Leucyl/phenylalanyl-tRNA--protein transferase is a bacterial enzyme that marks proteins for degradation by adding leucine or phenylalanine to their N-termini. The site considered here spans helices, strands and loops, and mixes charged, aromatic and aliphatic side chains.

Target sequence: MVTERSAGARQCRLVPPEFLGNLLDQNPFPDPRQANSDGLLAYGGGLEPERLLAAYAQGVFPWYESSPILWYSPDPRAVLFPEELRINRSLAKSLRRHRYALTMDSDFRGVIEACAQTPRPGQSGTWINEAMIEAYCALHALGFAHSVEARLEGELVGGIYGLSLGAAFFGESMFSRRSDASKVALVALVERMRSWGFHVLDCQAHTPNTEAMGAVLWPREAFLELLAVALEAPTRCGTWELAEPPQNRRPGESHGGGADGE

Starting nanobody (VHH) sequence: QVQLQESGGGLVQAGGSLRLSCAAAGRTSGIIGTGWFRQAPGKEREFVGTMFLRSGSTYYADSVKGRFIISRDNAKNTVYLQMNSLKPEDTAVYYCAALGSGGGLFYRAGYWGQGTQVTVSS

The two are predicted to dock like this:
């Protein structure tokens, strides 16, 4: 039940990075440099929370329509540095209008299901199948997966979801049913990441949308070292919230946005 | 805040070499790496290479791998980009940037200098 999963992630805490050591030892993946030219590294196994967390910690993620599970580590890797988020004039105007009500972690299942229902050019099915939805909802209940919801008049019209480990966030997918709704959600996510000192948002593969928002291509090996450094930080596990309601501040500019202001 | 100053650009013949410098001043604690980027006229800024300061590991874009070498001088808080076997397509403004770590606003990833022009004539 969604309530039981939400209750399991009720309290936010900082989990020391040592928890990853055991996960990595028990869930090894081949060296990501062995991935083929399409980024395919391995196949098979399951989507247990421990296996998923270990995969992301090694720069590996699942992407498949039907069994067996396919595991990828692409080269180059698309990354967004929080300080390099690009907000063009149109998006800045949308942000100042405060058109959407924004929350974090209030409807993770709604966000991932909406992402799964979004048509993709050139694809007959969706890589966000039912097994993936259940697996990421389980990670959300455990406090490692997070969402930002954008609502208009109470209706979910945009959002983004992903995973958090250490100072890295792995952006999985986003959807938009109204102008700029997903981009507004991404800005809110990135501003929260900045306030918490996150190093990187992993976009996995290059897309025009992520490029427009400031994502850059890095060699996989450089990304993997960036990730290793980020994973030395504690993981913010639990239910996330936005810091405070947006006000008349310039979009993309954030100073001392730490939660408690101590 | 860290402040970065690039220097060492100039005009060079194809096949020649240049060494760029990226000097850091101000607060440098918590910087995890120094990256080099370039921007040719009418193009987006692109990754050239990076050095992770703790490990000393370096990584390069495929277009420059084997020709460019990143090194450092910790006493001077300076990172270098040695550019060898230069080609006309290496012509660009070159920028260095600090990659920050840690929480809060102590560091700004991607803080850019003003850049240094490198022109490679055929």
């Amino acid at each position: 039940m969604v309530t039981e999963r939400s209750a399991g992630a009720r309290q936010c805490r900082l989990v020391p990075p040592e928890f990853l050591g055991n996960l990595l030892d028990q869930n090894p993946f081949p060296d990501p440099r062995q991935a083929n030219s399409d980024g395919l590294l391995a196949y098979g196994g399951g989507l247990e929370p421990e296996r998923l967390l270990a995969a992301y910690a090694q720069g590996v993620f699942p992407w498949y329509e039907s069994s067996p599970i396919l595991w990828y580590s692409p080269d180059p890797r698309a990354v967004l540095f929080p300080e390099e988020l690009r907000i063009n004039r149109s998006l800045a105007k949308s942000l100042r209008r405060h058109r959407y009500a924004l929350t974090m972690d209030s409807d993770f299942r709604g966000v991932i299901e909406a992402c799964a229902q979004t048509p993709r050019p050139g694809q007959s099915g969706t890589w966000i199948n039912e097994a993936m939805i259940e697996a990421y909802c389980a990670l959300h209940a455990l406090g490692f997966a997070h969402s930002v919801e954008a609502r208009l008049e109470g209706e979910l019209v945009g959002g983004i979801y992903g995973l958090s480990l250490g100072a890295a966030f792995f952006g999985e997918s986003m959807f938009s049913r109204r102008s700029d709704a997903s981009k507004v959600a991404l800005v809110a996510l990135v501003e929260r990441m900045r306030s918490w000192g996150f190093h990187v948002l992993d976009c996995q593969a290059h897309t025009p949308n992520t490029e427009a928002m400031g994502a850059v291509l890095w060699p996989r090996e450089a990304f993997l070292e960036l990730l290793a450094v980020a994973l030395e930080a504690p993981t913010r596990c639990g239910t996330w919230e936005l810091a405070e309601p947006p006000q008349n501040r310039r979009p993309g500019e954030s100073h001392g946005g730490g939660a408690d202001g101590e | 805040q860290v402040q970065l100053q690039e220097s060492g650009g100039g005009l060079v013949q194809a096949g020649g070499s240049l060494r760029l410098s990226c000097a850091a001043a101000g607060r440098t604690s918590g910087i995890i790496g120094t990256g080099w980027f370039r921007q040719a006229p009418g193009k987006e800024r692109e990754f050239v290479g990076t050095m992770f300061l703790r490990s000393g590991s370096t990584y390069y874009a495929d277009s420059v791998k084997g020709r460019f070498i990143i090194s450092r001088d910790n006493a001077k808080n300076t990172v270098y980009l040695q550019m060898n076997s230069l080609k006309p397509e290496d012509t660009a403004v070159y920028y260095c940037a600090a990659l920050g770590s840690g929480g809060g606003l102590f560091y700004r990833a991607g803080y850019w200098g003003q850049g240094t022009q490198v022109t490679v004539s055929s």

All structures and binding outcomes below came from a computational model, and none was measured in an experiment. Residues are numbered sequentially along each chain, not by an antibody scheme. Every mutation was made in the nanobody, and each mutant was built on and compared with the incumbent, the best design so far. The first incumbent was the starting design, which could not be placed on the target with confidence.

F52W+Y59D+G104D was predicted to bind more weakly. It enlarged one CDR2 aromatic, replaced another with an acid and put a second acid in CDR3. Neither design had a reliable pose, so contacts could not explain the loss.

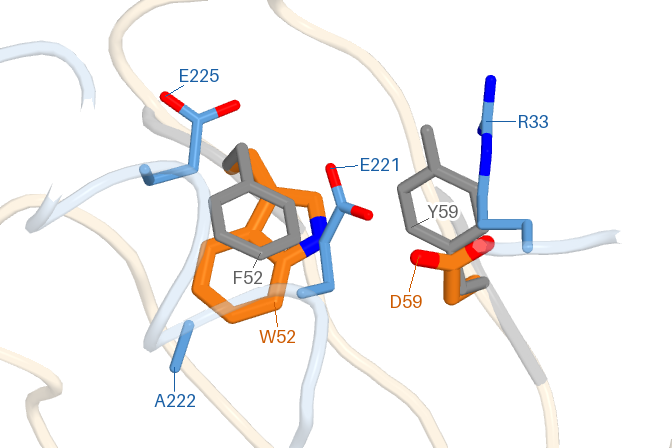
F52W and Y59D near target R33, E221, A222 and E225, with the old binder overlaid on the new pose; old side chains are gray, new ones orange and target residues blue. Here and below, any dashes link polar atoms that lie close in one sampled model; the description keeps to bonds found in a majority of the models.

For S57N+G102D+G110R, the predicted effect was negative. A CDR2 hydroxyl became an amide, and two flexible CDR3 glycines took on opposite charges. The nanobody's placement stayed uncertain.

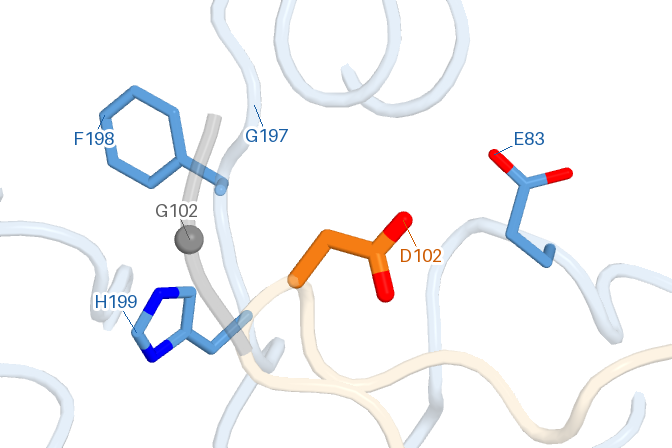
G102D near target E83, G197, F198 and H199, with the old binder overlaid on the new pose.

G110L alone was predicted to be harmful. A branched hydrophobic side chain at this CDR3 position did not settle the starting design onto the target, leaving no dependable contacts to interpret.

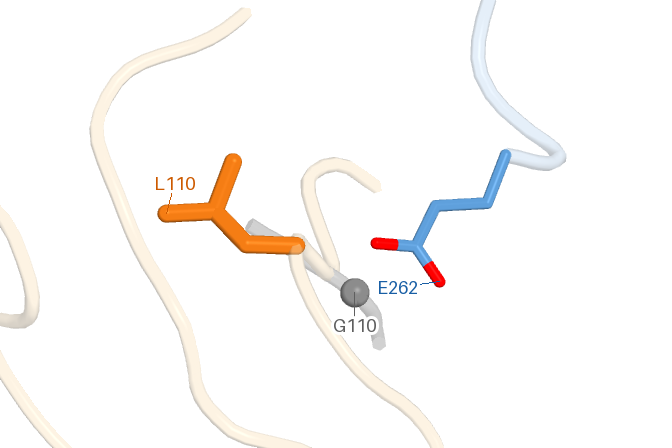
G110L and target E262, with the previous binder superimposed on the new pose.

T50I+Y59E+S101N was predicted to weaken binding. CDR2 traded a small polar residue for a hydrophobic one and a ring for an acid, while CDR3 gained an amide. No trustworthy binding mode emerged.

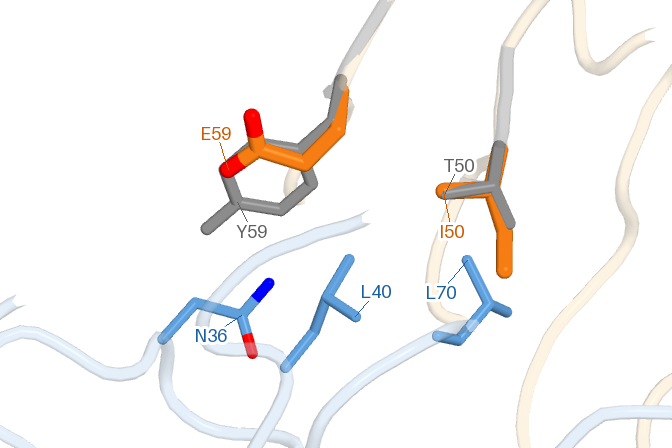
Y59E and T50I near target N36, L40 and L70, with the old binder overlaid.

S55T+Y59N+L105G had a negative predicted effect. It added a methyl group in CDR2 while stripping an aromatic ring from that loop and a leucine from CDR3. With the pose unresolved, the cause was unclear.

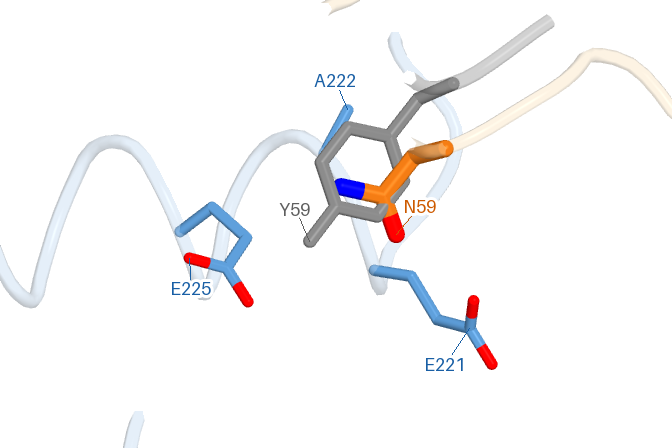
Y59N beside target E221, A222 and E225.

The mutant R54K+G102D+A109V was predicted to bind more weakly than the incumbent. It kept the positive charge in CDR2 and added an acid and some hydrophobic bulk to CDR3, again without a convincing placement.

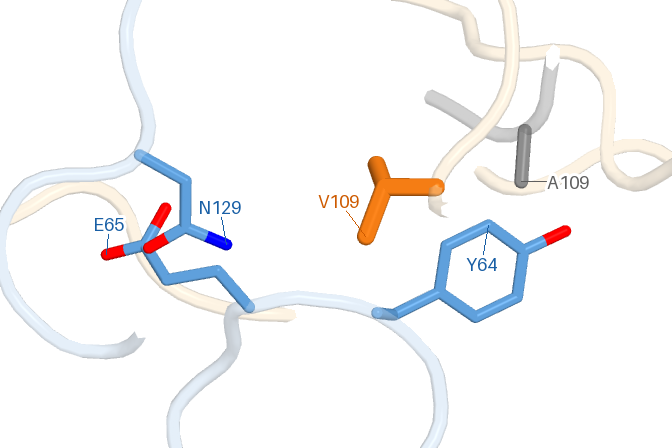
A109V near target Y64, E65 and N129, with the previous binder superimposed.

F52Y+G103S+A109F was predicted to be harmful. The CDR2 ring gained a hydroxyl, and two small CDR3 residues grew, one into an aromatic. None could be assigned a firm partner on the target.

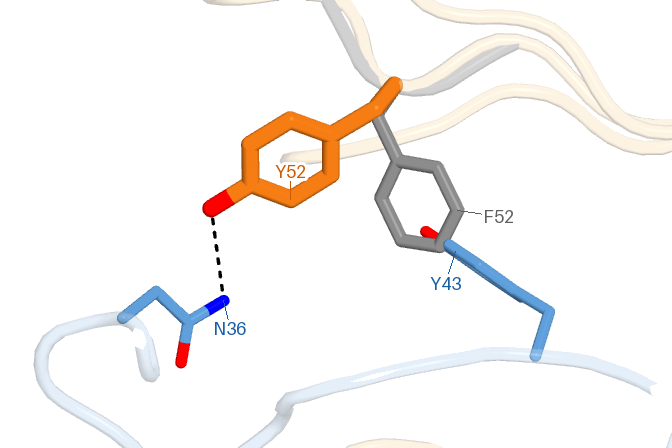
F52Y near target N36 and Y43, with the old binder overlaid.

With F52L+Y59K+A109K, predicted binding was weaker. Two CDR2 rings were lost, and CDR2 and CDR3 each gained a lysine. The site has many glutamates, but this extra positive charge did not produce a defined interface.

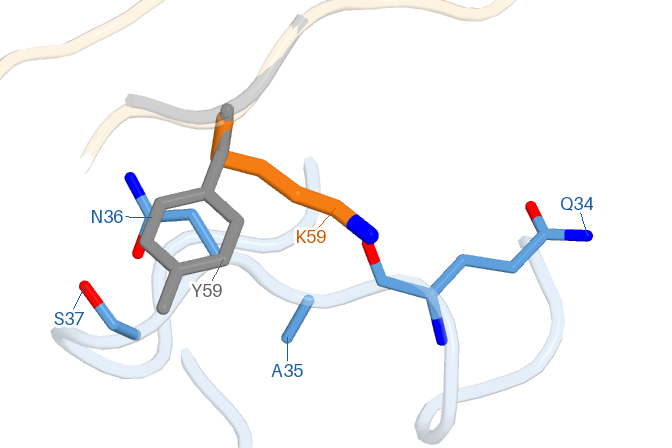
Y59K near target Q34, A35, N36 and S37, with the previous binder superimposed.

The predicted effect of R54N+Y59W+L99Y was negative. It removed a CDR2 charge and put larger, aromatic side chains in CDR2 and CDR3. The pose was still too doubtful to interpret, and the starting design remained the incumbent.

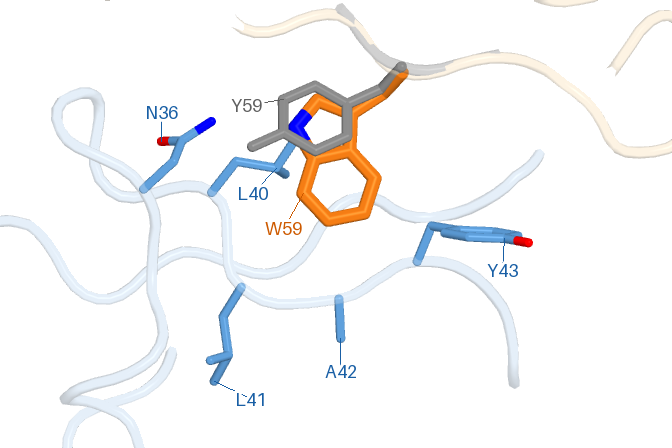
Y59W near target N36, L40, L41, A42 and Y43, with the old binder overlaid.

S57N+R108A+A109R was predicted to bind far more tightly, and a credible pose appeared. In CDR2, N57 hydrogen-bonded to target E225, whose carboxylate suits an amide donor. In CDR3, the arginine effectively moved one place along: A108 only grazed target E83, and R109 had no lasting partner.

Removing the long side chain at 108 may have let the loop approach the surface, but no mutant isolated any of these changes. S57N had also appeared in an earlier losing combination, so it did not guarantee a gain. All three mutations were carried forward in the new incumbent.

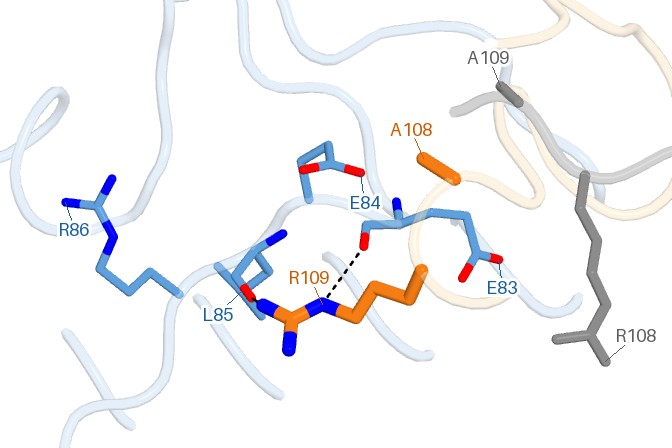
A109R and R108A near target E83, E84, L85 and R86, with the previous binder superimposed.

G103D+R109K+G110Y was predicted to bind more weakly than that incumbent. Within CDR3, G103 had brushed target R194 and G197, whereas D103 held no steady contact. The other two positions went from unengaged to packed, K109 against target E83 and Y110 against target F81. The pose shifted, also bringing binder Y107 onto target G197 and binder A108 onto target H199.

These added contacts did not explain the decline. Losing glycine's flexibility at 103 was one possible cost, but it was not tested separately. The mutant was discarded.

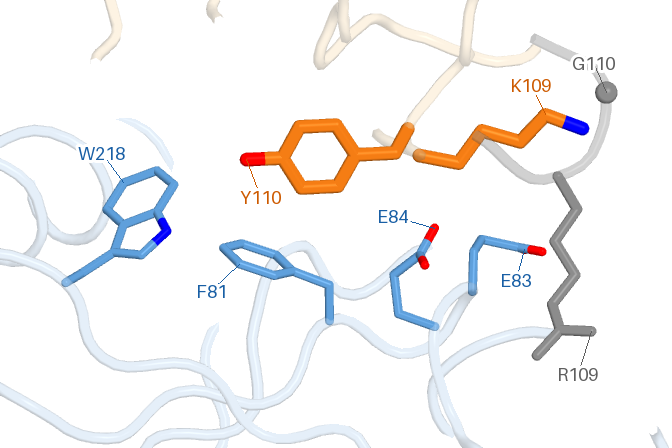
R109K and G110Y near target F81, E83, E84 and W218, with the old binder overlaid.

G33F had a large positive predicted effect. This CDR1 glycine had made no consistent contact, while the phenylalanine nestled against target F81, W218 and L226. The nanobody also shifted, so that its F52 met target W218 and its I32 and L99 met target H199.

Because the mutation came alone, the gain could be credited to it. Two aromatics and a leucine form a hydrophobic patch, and covering it with a nonpolar ring probably anchored the binder and helped the other loops seat. This mutant became the incumbent.

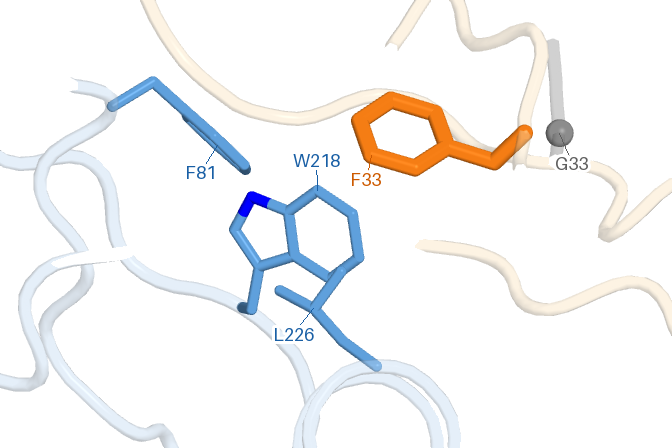
G33F with target F81, W218 and L226.

F33S+N57Y+G110N was predicted to bind far more weakly. In the incumbent, F33 had covered the hydrophobic patch, N57 had bonded to target E225, and the backbone of G110 had by now formed a hydrogen bond with target E83. The mutant could no longer be placed reliably.

Serine is too small and polar to stand in for a phenyl ring, which made F33S a likely contributor. However, the bulkier tyrosine at 57 or the asparagine at 110 could have shared the blame. None of the three was kept.

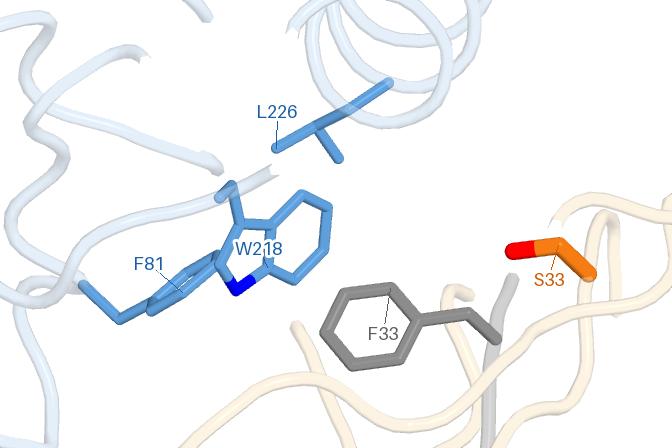
F33S with target F81, W218 and L226.

G102I+Y107S+G110L, all in CDR3, was predicted to be helpful. Position 102 went from no stable contact to a glancing one with target G197. Y107 had rested on that same glycine, and the smaller S107 kept the contact while adding a hydrogen bond to the backbone of target W196, a natural role for a short hydroxyl side chain. L110 exchanged the glycine's backbone bond to target E83 for packing against target F81. Elsewhere, binder L105 gained contacts with target L14 and P234, while binder I32 left target H199.

G110L alone had been predicted to harm the starting design. Leucine may have become useful only once the pose put it beside target F81, or the other two mutations may have supplied the gain. All three were retained.

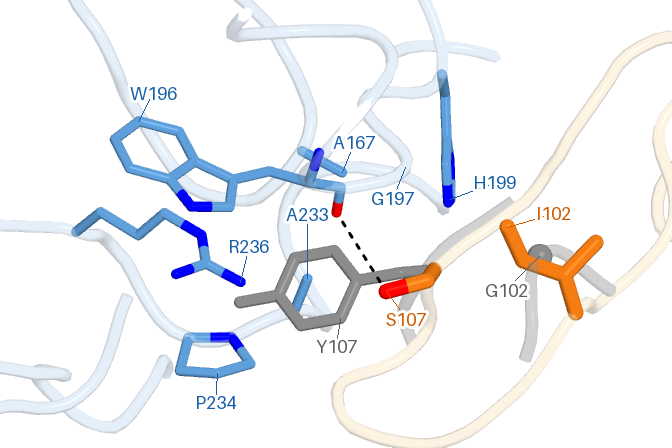
Y107S and G102I near target A167, W196, G197, H199, A233, P234 and R236.

That mutant was the best design overall. It carried G33F+S57N+G102I+Y107S+R108A+A109R+G110L, had a confidently modelled interface and was predicted to bind far more tightly than the start.

Final sequence: QVQLQESGGGLVQAGGSLRLSCAAAGRTSGIIFTGWFRQAPGKEREFVGTMFLRSGNTYYADSVKGRFIISRDNAKNTVYLQMNSLKPEDTAVYYCAALGSIGGLFSARLYWGQGTQVTVSS

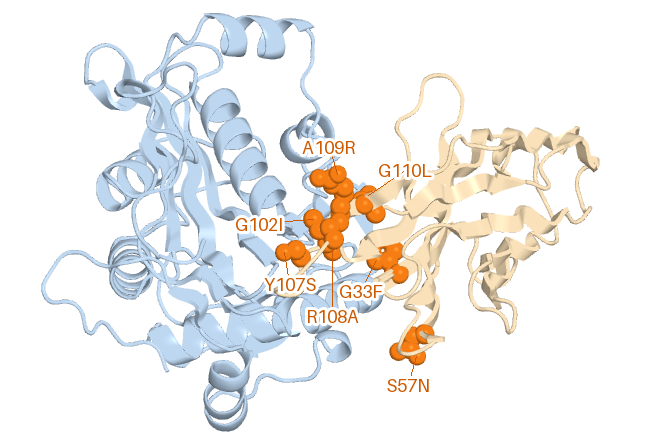
The whole final complex, with the target pale blue, the binder pale orange and side chains that differ from the start as orange spheres.

For this target, the predictions favored covering the hydrophobic patch of F81, W218 and L226. Phenylalanine at binder position 33 had the clearest support, with binder F47, T50, F52 and L110 packing on the same patch. Beside it, they favored hydrogen-bond donors at binder S55, N57 and Y59, all directed at target E225. In CDR3, the preferred design had small residues at 107 and 108 bonding to the target backbone at W196 and G197, and hydrophobic residues at 99, 105 and 106. Complementary charges completed the interface, pairing binder E44, R45 and R54 with target R86, E84 and E232, respectively.

The predictions argued against combinations that put a small polar residue at 33 and a bulky ring at 57, or that introduced aspartate in place of CDR3 glycines, although none of those changes was tested alone. They did not reward extra contacts as such: a tyrosine at 110 also reached target F81, yet its mutant was predicted to bind more weakly.